# Design review: a 64-residue minibinder against a DbpA/CsdA RNA-binding domain

The target is the DEAD box helicase DbpA/CsdA RNA-binding domain-containing protein from a Planctomycetota bacterium.

Target sequence: MSVSDSPPPGFTRIAILLERPATPGELAKACNCDADALGLISIEHNQAIVDVLSDQSLEARKGLELFGATQFHSRSTTPVHWTWLRLAVGRNHGLTLSHLRKLMDRSGASKLGRIHVNNSHSLIGVREDEFTNICQHFSDQRVNGVALRPGPAQPGEAKDSPEYRPGRP

Starting binder sequence: SLTVEELLEKGAEFRVRFEDGKIKVTLIFDGMEMENEVPYDKKKKKNLSEKLEKAIEEIIKFLQ

Predicted starting complex, target first:
Amino acid sequence: MSVSDSPPPGFTRIAILLERPATPGELAKACNCDADALGLISIEHNQAIVDVLSDQSLEARKGLELFGATQFHSRSTTPVHWTWLRLAVGRNHGLTLSHLRKLMDRSGASKLGRIHVNNSHSLIGVREDEFTNICQHFSDQRVNGVALRPGPAQPGEAKDSPEYRPGRP
Amino acid sequence: SLTVEELLEKGAEFRVRFEDGKIKVTLIFDGMEMENEVPYDKKKKKNLSEKLEKAIEEIIKFLQ
């Protein structure tokens, strides 16, 4: 066995029986997603495997069908864990919920949990396995001249769960 | 020079992993395993395919 039997937590493995030549770059492009949503890409002979975040797997599968027959091979059974991302900006710095959602759309987060925009800071529920990458994304960014300073929530800052709540956009 | 298609026909395997802020590209061919790493810039999302192709081309050059 030359590759892992299962994708990493939160990912779905798509298998492709290639009907035409493909490179890893072409497969990545066909998934129509950011690099943060990709896991393993493996090509051997006429078979390929692409791991993608499960929330994006249907769209990725559609794009990959350009290269041949696809099927969902496996998905991780590991539960998704949520944590609070803290940004050191809030309403006092001109941040609104709409602005924050736009910032997070560019962060590589696959899905957002609960969001609090407070006066001087914001808390965003993010997947625990994406937390470090999201922090790196924001580490050099500013809103209205104020550094975002991403990090974990301070003790006691949130009394509720960071997990996604059904029914909120 | 050899192409990805020609190498696949000869039994090569290509793997790509996204780890630790890097893209790791591995070529397994003829009993050898070669790896190239490139940093990925989350702020320049549109160039992923080109970065992968370049990293693969660099590995293929080591076969020659």
């Amino acid at each position: 066995m030359s590759v892992s039997d299962s994708p990493p937590p939160g990912f779905t493995r798509i298998a492709i029986l290639l009907e035409r030549p493909a490179t890893p770059g072409e497969l990545a492009k066909a998934c129509n997603c950011d690099a943060d949503a990709l896991g393993l890409i493996s090509i051997e002979h006429n078979q390929a495997i692409v791991d993608v975040l499960s929330d994006q797997s249907l769209e990725a599968r559609k794009g990959l069908e350009l290269f041949g027959a696809t099927q969902f091979h496996s998905r991780s059974t590991t539960p998704v864990h949520w944590t609070w991302l803290r940004l050191a900006v809030g309403r006092n710095h001109g941040l609104t919920l709409s602005h924050l959602r736009k910032l997070m759309d560019r962060s590589g987060a696959s899905k957002l949990g609960r969001i609090h925009v407070n006066n001087s800071h914001s808390l965003i529920g993010v997947r625990e396995d994406e937390f470090t990458n999201i922090c790196q994304h924001f580490s050099d960014q500013r809103v209205n001249g104020v550094a975002l300073r991403p990090g974990p929530a301070q003790p006691g800052e949130a009394k509720d769960s960071p997990e996604y709540r059904p029914g909120r956009p | 020079s050899l192409t990805v298609e020609e190498l696949l026909e000869k039994g090569a395997e290509f793997r790509v992993r996204f780890e630790d802020g890097k893209i790791k590209v591995t070529l397994i061919f003829d009993g050898m395993e070669m790896e190239n790493e490139v940093p990925y810039d989350k702020k320049k999302k549109k160039n992923l395919s080109e970065k992968l192709e370049k990293a693969i081309e660099e590995i293929i050059k080591f076969l020659q």

Everything below, structures and outcomes alike, was computed; no binding was measured in an assay.

## 1. E5Y

The first change replaced a glutamate on the binder's helix 1, E5, with tyrosine. E5 had rested against the target's P21, in a loop.

Once E5Y was introduced, the binder was predicted to be neither a tighter nor a weaker binder, so the starting design remained the incumbent. Y5 reached further than E5 had, touching P21, A22 and T23 and hydrogen-bonding to E26. Tyrosine is larger and keeps a polar group, which probably explains the added contacts, but they brought no predicted gain.

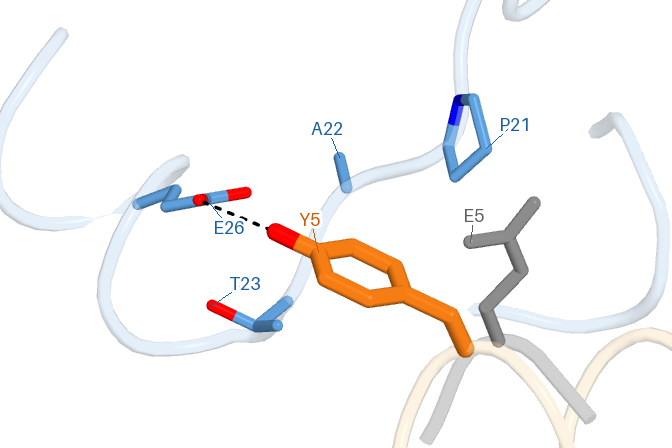
Close-up of E5Y, with the old side chain in gray, the new one in orange and target residues P21, A22, T23 and E26 in blue. These views use one predicted model apiece and draw its polar contacts as dashes; the text follows the consensus of the predictions, so the two can differ.

## 2. F14W

F14 sits on the binder's strand 1. Its side chain lay on the target's P24, and its backbone paired with that of I43, a target strand residue. The change made it tryptophan.

With F14W in this binder, predicted binding to the target stayed put, and the incumbent was kept. W14 held both the P24 contact and the backbone pairing with I43. Both residues are large and aromatic, so the swap probably offered P24 much the same surface.

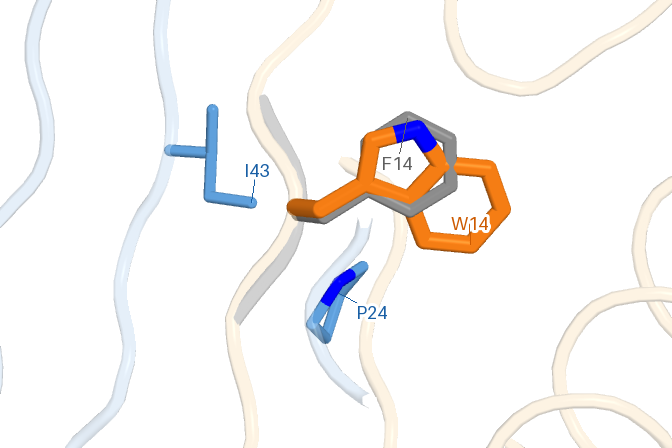
Close-up of F14W, the old binder laid onto the new pose, with target residues P24 and I43.

## 3. V4L/L52Q

Two helix residues changed together. V4, on helix 1, had touched the target's T23; L52, on helix 2, had packed against G25. They became leucine and glutamine.

In the V4L/L52Q variant, predicted recognition of the target was far poorer than in the incumbent, which stayed in place. The model settled on no pose firm enough to read, so the new contacts are unknown. Glutamine is polar where leucine was greasy, a plausible cause, but the pair was never separated.

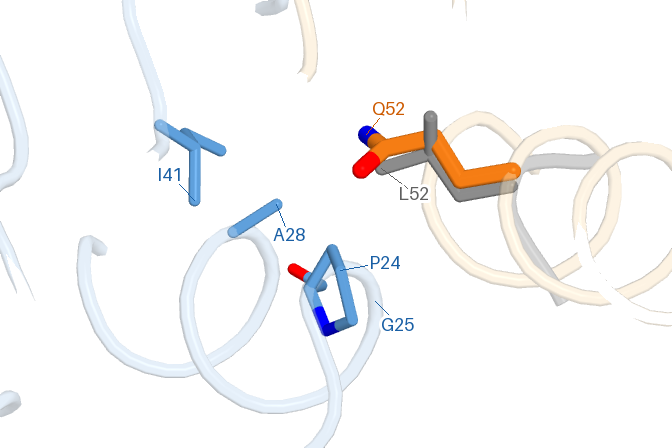
Close-up of L52Q, the variant laid onto the earlier design's pose, with target residues P24, G25, A28 and I41.

## 4. S49A

S49, on helix 2, had packed against the target's G25 and hydrogen-bonded to that residue's backbone. Alanine took its place.

As a result of S49A, predicted affinity held, and the incumbent was unchanged. A49 still packed on G25 in a somewhat shifted pose, but alanine has no polar group with which to keep the hydrogen bond. That bond was apparently worth little here, or its loss was offset elsewhere.

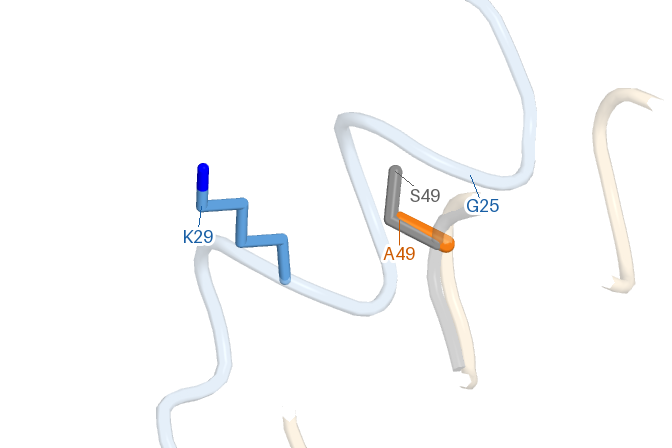
Close-up of S49A, the old binder laid onto the new pose, with target residues G25 and K29.

## 5. E13M

E13, on strand 1, had hydrogen-bonded to the target's S2 and S42. It also lay against E44, a residue of the same negative charge. The change put methionine there.

Our calculations indicated that E13M was neutral toward complex formation with the target, and the incumbent stood. M13 kept only the packing on E44. A likely reading is that removing the like-charge clash roughly paid for the lost hydrogen bonds.

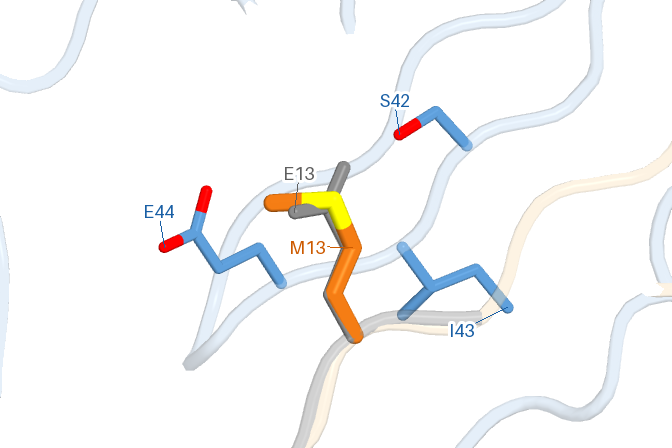
Close-up of E13M, the old binder laid onto the new pose, with target residues S42, I43 and E44.

## 6. K45F

K45, near the start of helix 2, had come only loosely near the target's D34. Phenylalanine replaced it.

The K45F variant was scored, and the predicted verdict was inconsequential; the incumbent was not replaced. The pose shifted, and F45 packed on A35. The aromatic ring gained a nonpolar neighbor but gave up a positive charge close to an acidic residue, a trade that may simply have balanced.

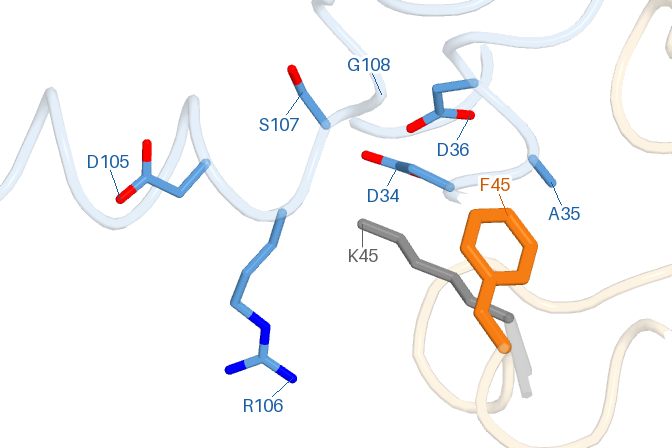
Close-up of K45F, with target residues D34, A35, D36, D105, R106, S107 and G108.

## 7. F18M

F18, at the end of strand 1, had packed against the target's A35, L38, G39 and I41. Here it became methionine.

Once F18M was introduced, the binder was predicted to be neither tighter nor weaker, and the incumbent carried on. The pose moved, M18 made only light contact with A35, L38 and G39, and the neighboring R17 lost its packing on L40. The contacts alone would suggest a loss, so they do not explain the unchanged prediction.

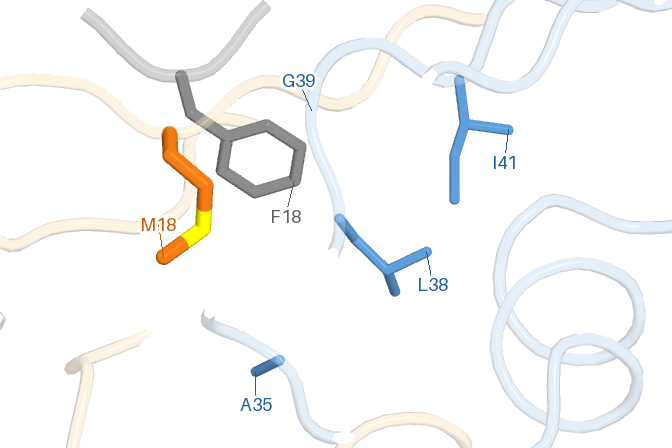
Close-up of F18M, with target residues A35, L38, G39 and I41.

## 8. R15K/F18Y

Two strand 1 positions changed. R15 had packed on the target's V3 and hydrogen-bonded to S2, including its backbone. F18 had packed on A35, L38, G39 and I41. They became lysine and tyrosine.

With R15K/F18Y in this binder, predicted binding went down sharply, and the incumbent was retained. No trustworthy pose emerged. Lysine keeps arginine's charge but has fewer hydrogen-bonding groups, while tyrosine brings a polar group to a greasy patch. Either could have contributed; neither was isolated.

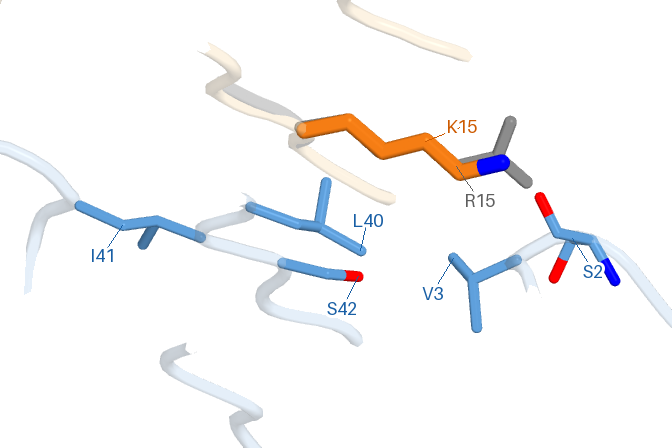
Close-up of R15K, the variant laid onto the earlier design's pose, with target residues S2, V3, L40, I41 and S42.

## 9. D20P/E53D

D20, in the loop after strand 1, had no steady contact with the target. E53, on helix 2, came only loosely near T23 and E26. The changes were to proline and to a shorter acid, aspartate.

In the D20P/E53D variant, predicted recognition of the target was improved over the incumbent, and this design took over that role. P20 still touched nothing on the target, and D53 sat lightly near T23 and G25. The pose shifted, and F18 gained backbone pairing with G39. Proline is more rigid and may have steadied the loop, but the two changes cannot be told apart.

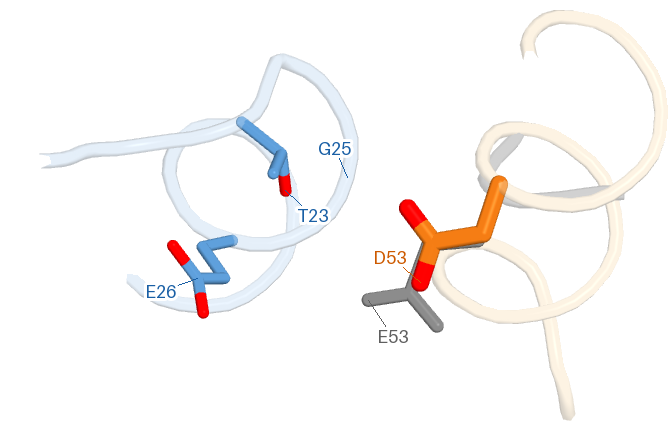
Close-up of E53D, with target residues T23, G25 and E26.

## 10. L7V

L7, on helix 1, had no steady contact with the target. Valine, a slightly smaller nonpolar residue, replaced it.

As a result of L7V, predicted affinity increased, and the variant became the incumbent. V7 did not touch the target either. Around it, the binder's L8 and E9 now packed on H45 and F14 on I43, while F18 lost its backbone pairing with G39. The benefit was therefore probably indirect, perhaps because a smaller side chain let helix 1 settle differently.

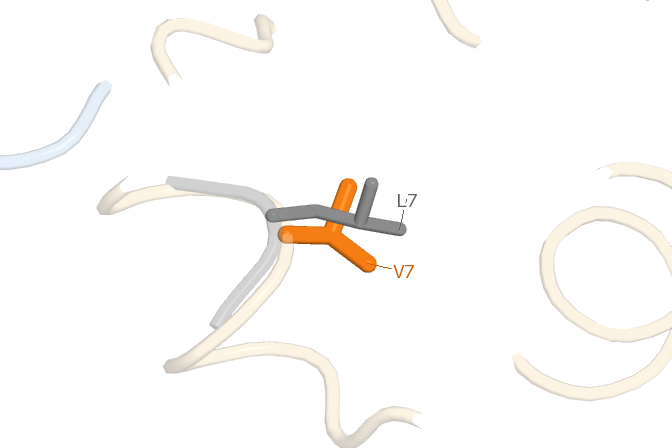
Close-up of L7V, where no target residue is close enough to be drawn.

## 11. E5I/L8M/F18L/L52K

Four contact positions changed at once. E5 had packed on the target's P21; L8 on I43, E44 and H45; F18 on A35, L38 and I41; and L52 on G25.

Our calculations indicated that E5I/L8M/F18L/L52K strongly disfavored complex formation with the target, and the incumbent was kept. Again the model offered no dependable pose. Placing a charged lysine where leucine had packed is a likely liability, but its share cannot be separated from the others.

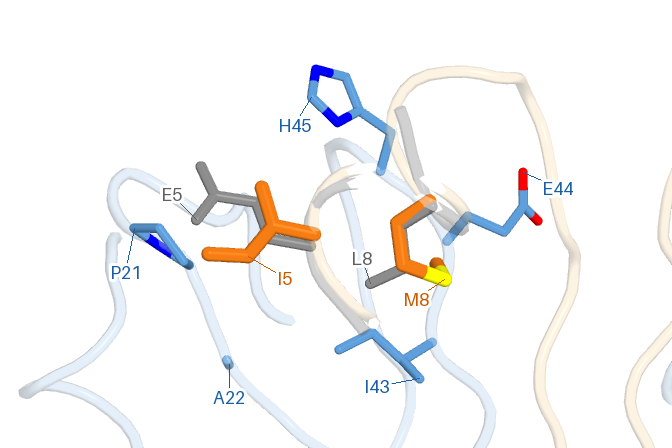
Close-up of L8M and E5I, the variant laid onto the earlier design's pose, with target residues P21, A22, I43, E44 and H45.

## 12. S49L

Position 49 on helix 2 came up again, this time with leucine. In the incumbent, S49 packed on the target's G25 and K29 and hydrogen-bonded to the backbone of G25.

The S49L variant was scored, and the predicted verdict was beneficial; it became the incumbent. L49 packed on K29. F14 regained P24 and F18 its backbone pairing with G39, while L52 lost G25 and D53 lost hydrogen bonds to T23 and the G25 backbone. Leucine offers more nonpolar surface than serine or alanine, which may be why it helped where S49A had not.

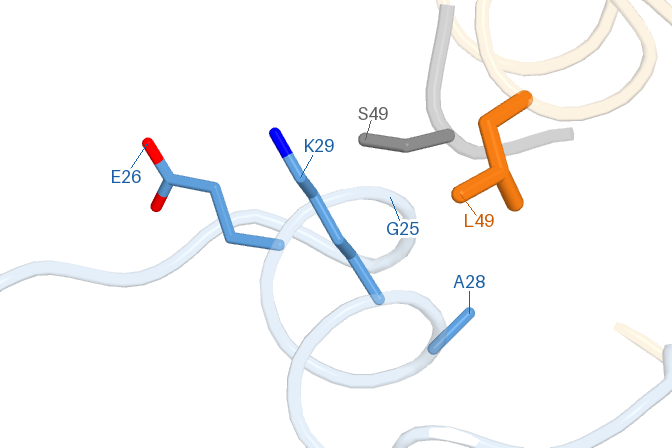
Close-up of S49L, with target residues G25, E26, A28 and K29.

## 13. E5Y/R17L/F18I/F62E

This variant changed four positions. E5 packed on the target's P21 and R17, on strand 1, on L40. F18 packed on A35, L38 and I41 and paired with the G39 backbone. F62, late in helix 2, touched nothing on the target.

Once E5Y/R17L/F18I/F62E was introduced, the binder was predicted to be a tighter binder, and it became the incumbent. Y5 packed on P21, T23 and E26, with a hydrogen bond to E26; L17 packed on M1 and L40; I18 held L38 and G39, backbone pairing included. E62 stayed clear of the target. The pose shifted: T26 packed on M1, E35 hydrogen-bonded to the M1 backbone and K45 to that of A28, while L8 and E9 lost contacts. Nonpolar L17 suits M1 and L40, but no single change can claim the gain.

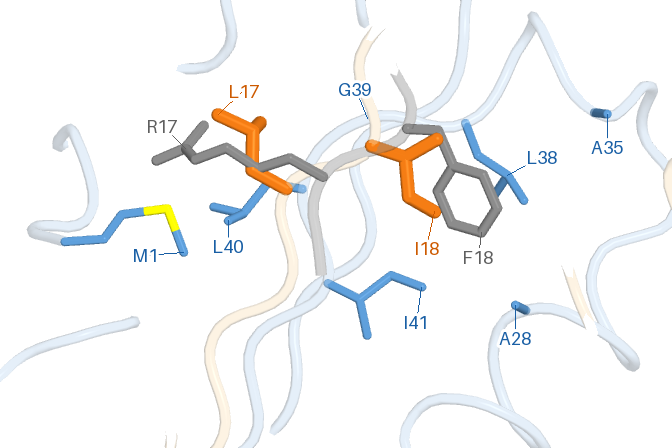
Close-up of F18I and R17L, with target residues M1, A28, A35, L38, G39, L40 and I41.

## 14. L52Y

L52, on helix 2, packed on the target's P24 and G25. Tyrosine was tried there alone.

With L52Y in this binder, predicted binding went down sharply, and the incumbent stayed. Y52 actually touched more, adding A28 and I41 to P24 and G25. Yet F14 lost P24, and I18 lost G39 along with its backbone pairing. The bulkier ring probably displaced its neighbors, though the contacts do not fully account for so large a drop.

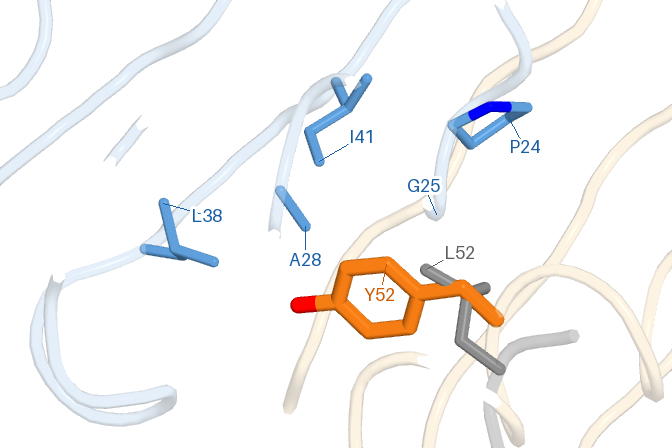
Close-up of L52Y, with target residues P24, G25, A28, L38 and I41.

## 15. V4R/G11L/L17Y/I18L

V4 packed on the target's T23, and G11, in a loop, lay loosely near H45. L17 packed on M1 and L40. I18 packed on L38 and G39, with backbone pairing to G39. All four changed.

In the V4R/G11L/L17Y/I18L variant, predicted recognition of the target was far poorer than in the incumbent, which was retained. R4 and L11 made no steady contact, Y17 kept only L40, and L18 packed on A35 and L38 without the pairing. Y5 also lost T23 and E26, though F14 gained I43. Swapping a small nonpolar valine for a large charged arginine may have hurt, but the set was not dissected.

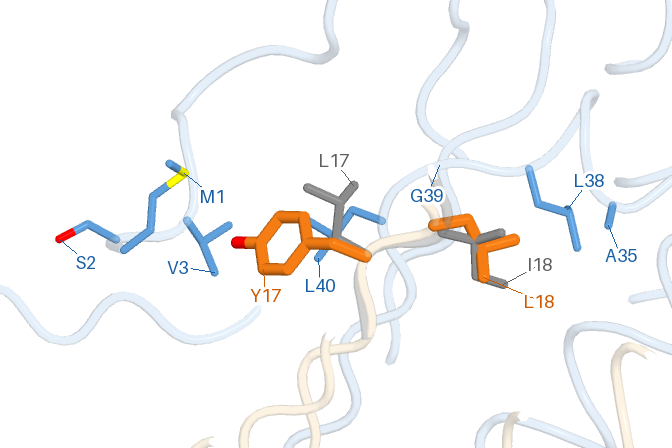
Close-up of I18L and L17Y, the old binder laid onto the new pose, with target residues M1, S2, V3, A35, L38, G39 and L40.

## 16. K24R

K24, on strand 2, came only loosely near the target's M1. Arginine replaced it.

As a result of K24R, predicted affinity held, and the incumbent was unchanged. R24 stayed just as loosely near M1. The charge was the same and the contact slight, so little change would be expected.

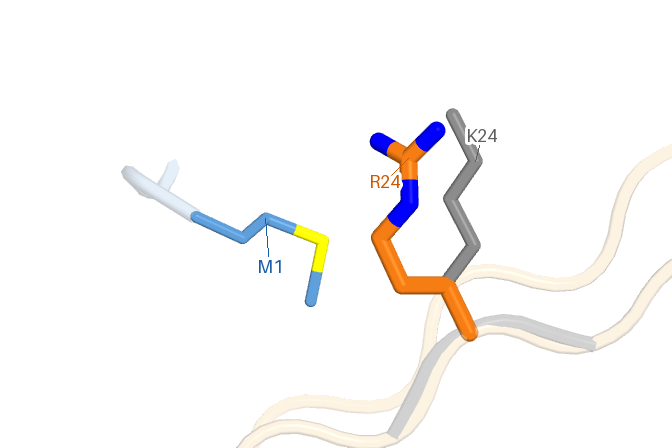
Close-up of K24R, the old binder laid onto the new pose, with target residue M1.

## The resulting design

The best design overall was the variant from section 13, carrying D20P, E53D, L7V, S49L, E5Y, R17L, F18I and F62E. It was predicted to bind far better than the start, with a confidently modelled interface.

Final binder sequence: SLTVYEVLEKGAEFRVLIEPGKIKVTLIFDGMEMENEVPYDKKKKKNLLEKLDKAIEEIIKELQ

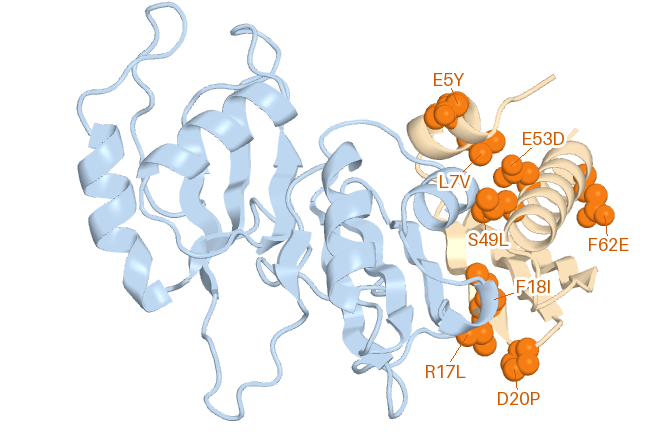
The whole final complex, target in pale blue and binder in pale orange, with side chains that differ from the start shown as orange spheres.

## What this target wants from a binder

The predictions favor a strand paired with the target's edge at G39, I41 and I43, flanked by two helices. On that strand, position 14 wants a large aromatic against P24; phenylalanine and tryptophan scored alike. Position 17 seems to suit leucine, beside M1 and L40, though its gain came in a group. Position 18 accepts isoleucine and tolerated methionine; tyrosine and leucine appeared only in groups that fared badly, so their own effects remain open. R15 is best left alone, with similar doubt about lysine.

On helix 2, L52 is the clearest position to protect. Tyrosine alone was strongly unfavorable there, and glutamine and lysine both appeared in failing groups. Position 49 favors leucine over serine, while alanine merely matched serine. K45 may earn its place through modelled hydrogen bonds to the backbones of A28, C31 and C33, although phenylalanine was neutral in the starting design.

On helix 1, a small nonpolar residue at position 4 is the cautious choice, since leucine and arginine there both came with large losses in company. Tyrosine at position 5 is acceptable and reaches E26, but it was neutral alone. Position 13 is permissive.

Two wider lessons follow. Residues away from the target can matter, as L7V showed. And added contacts are no guarantee: L52Y touched more of the target and was still predicted to bind far worse.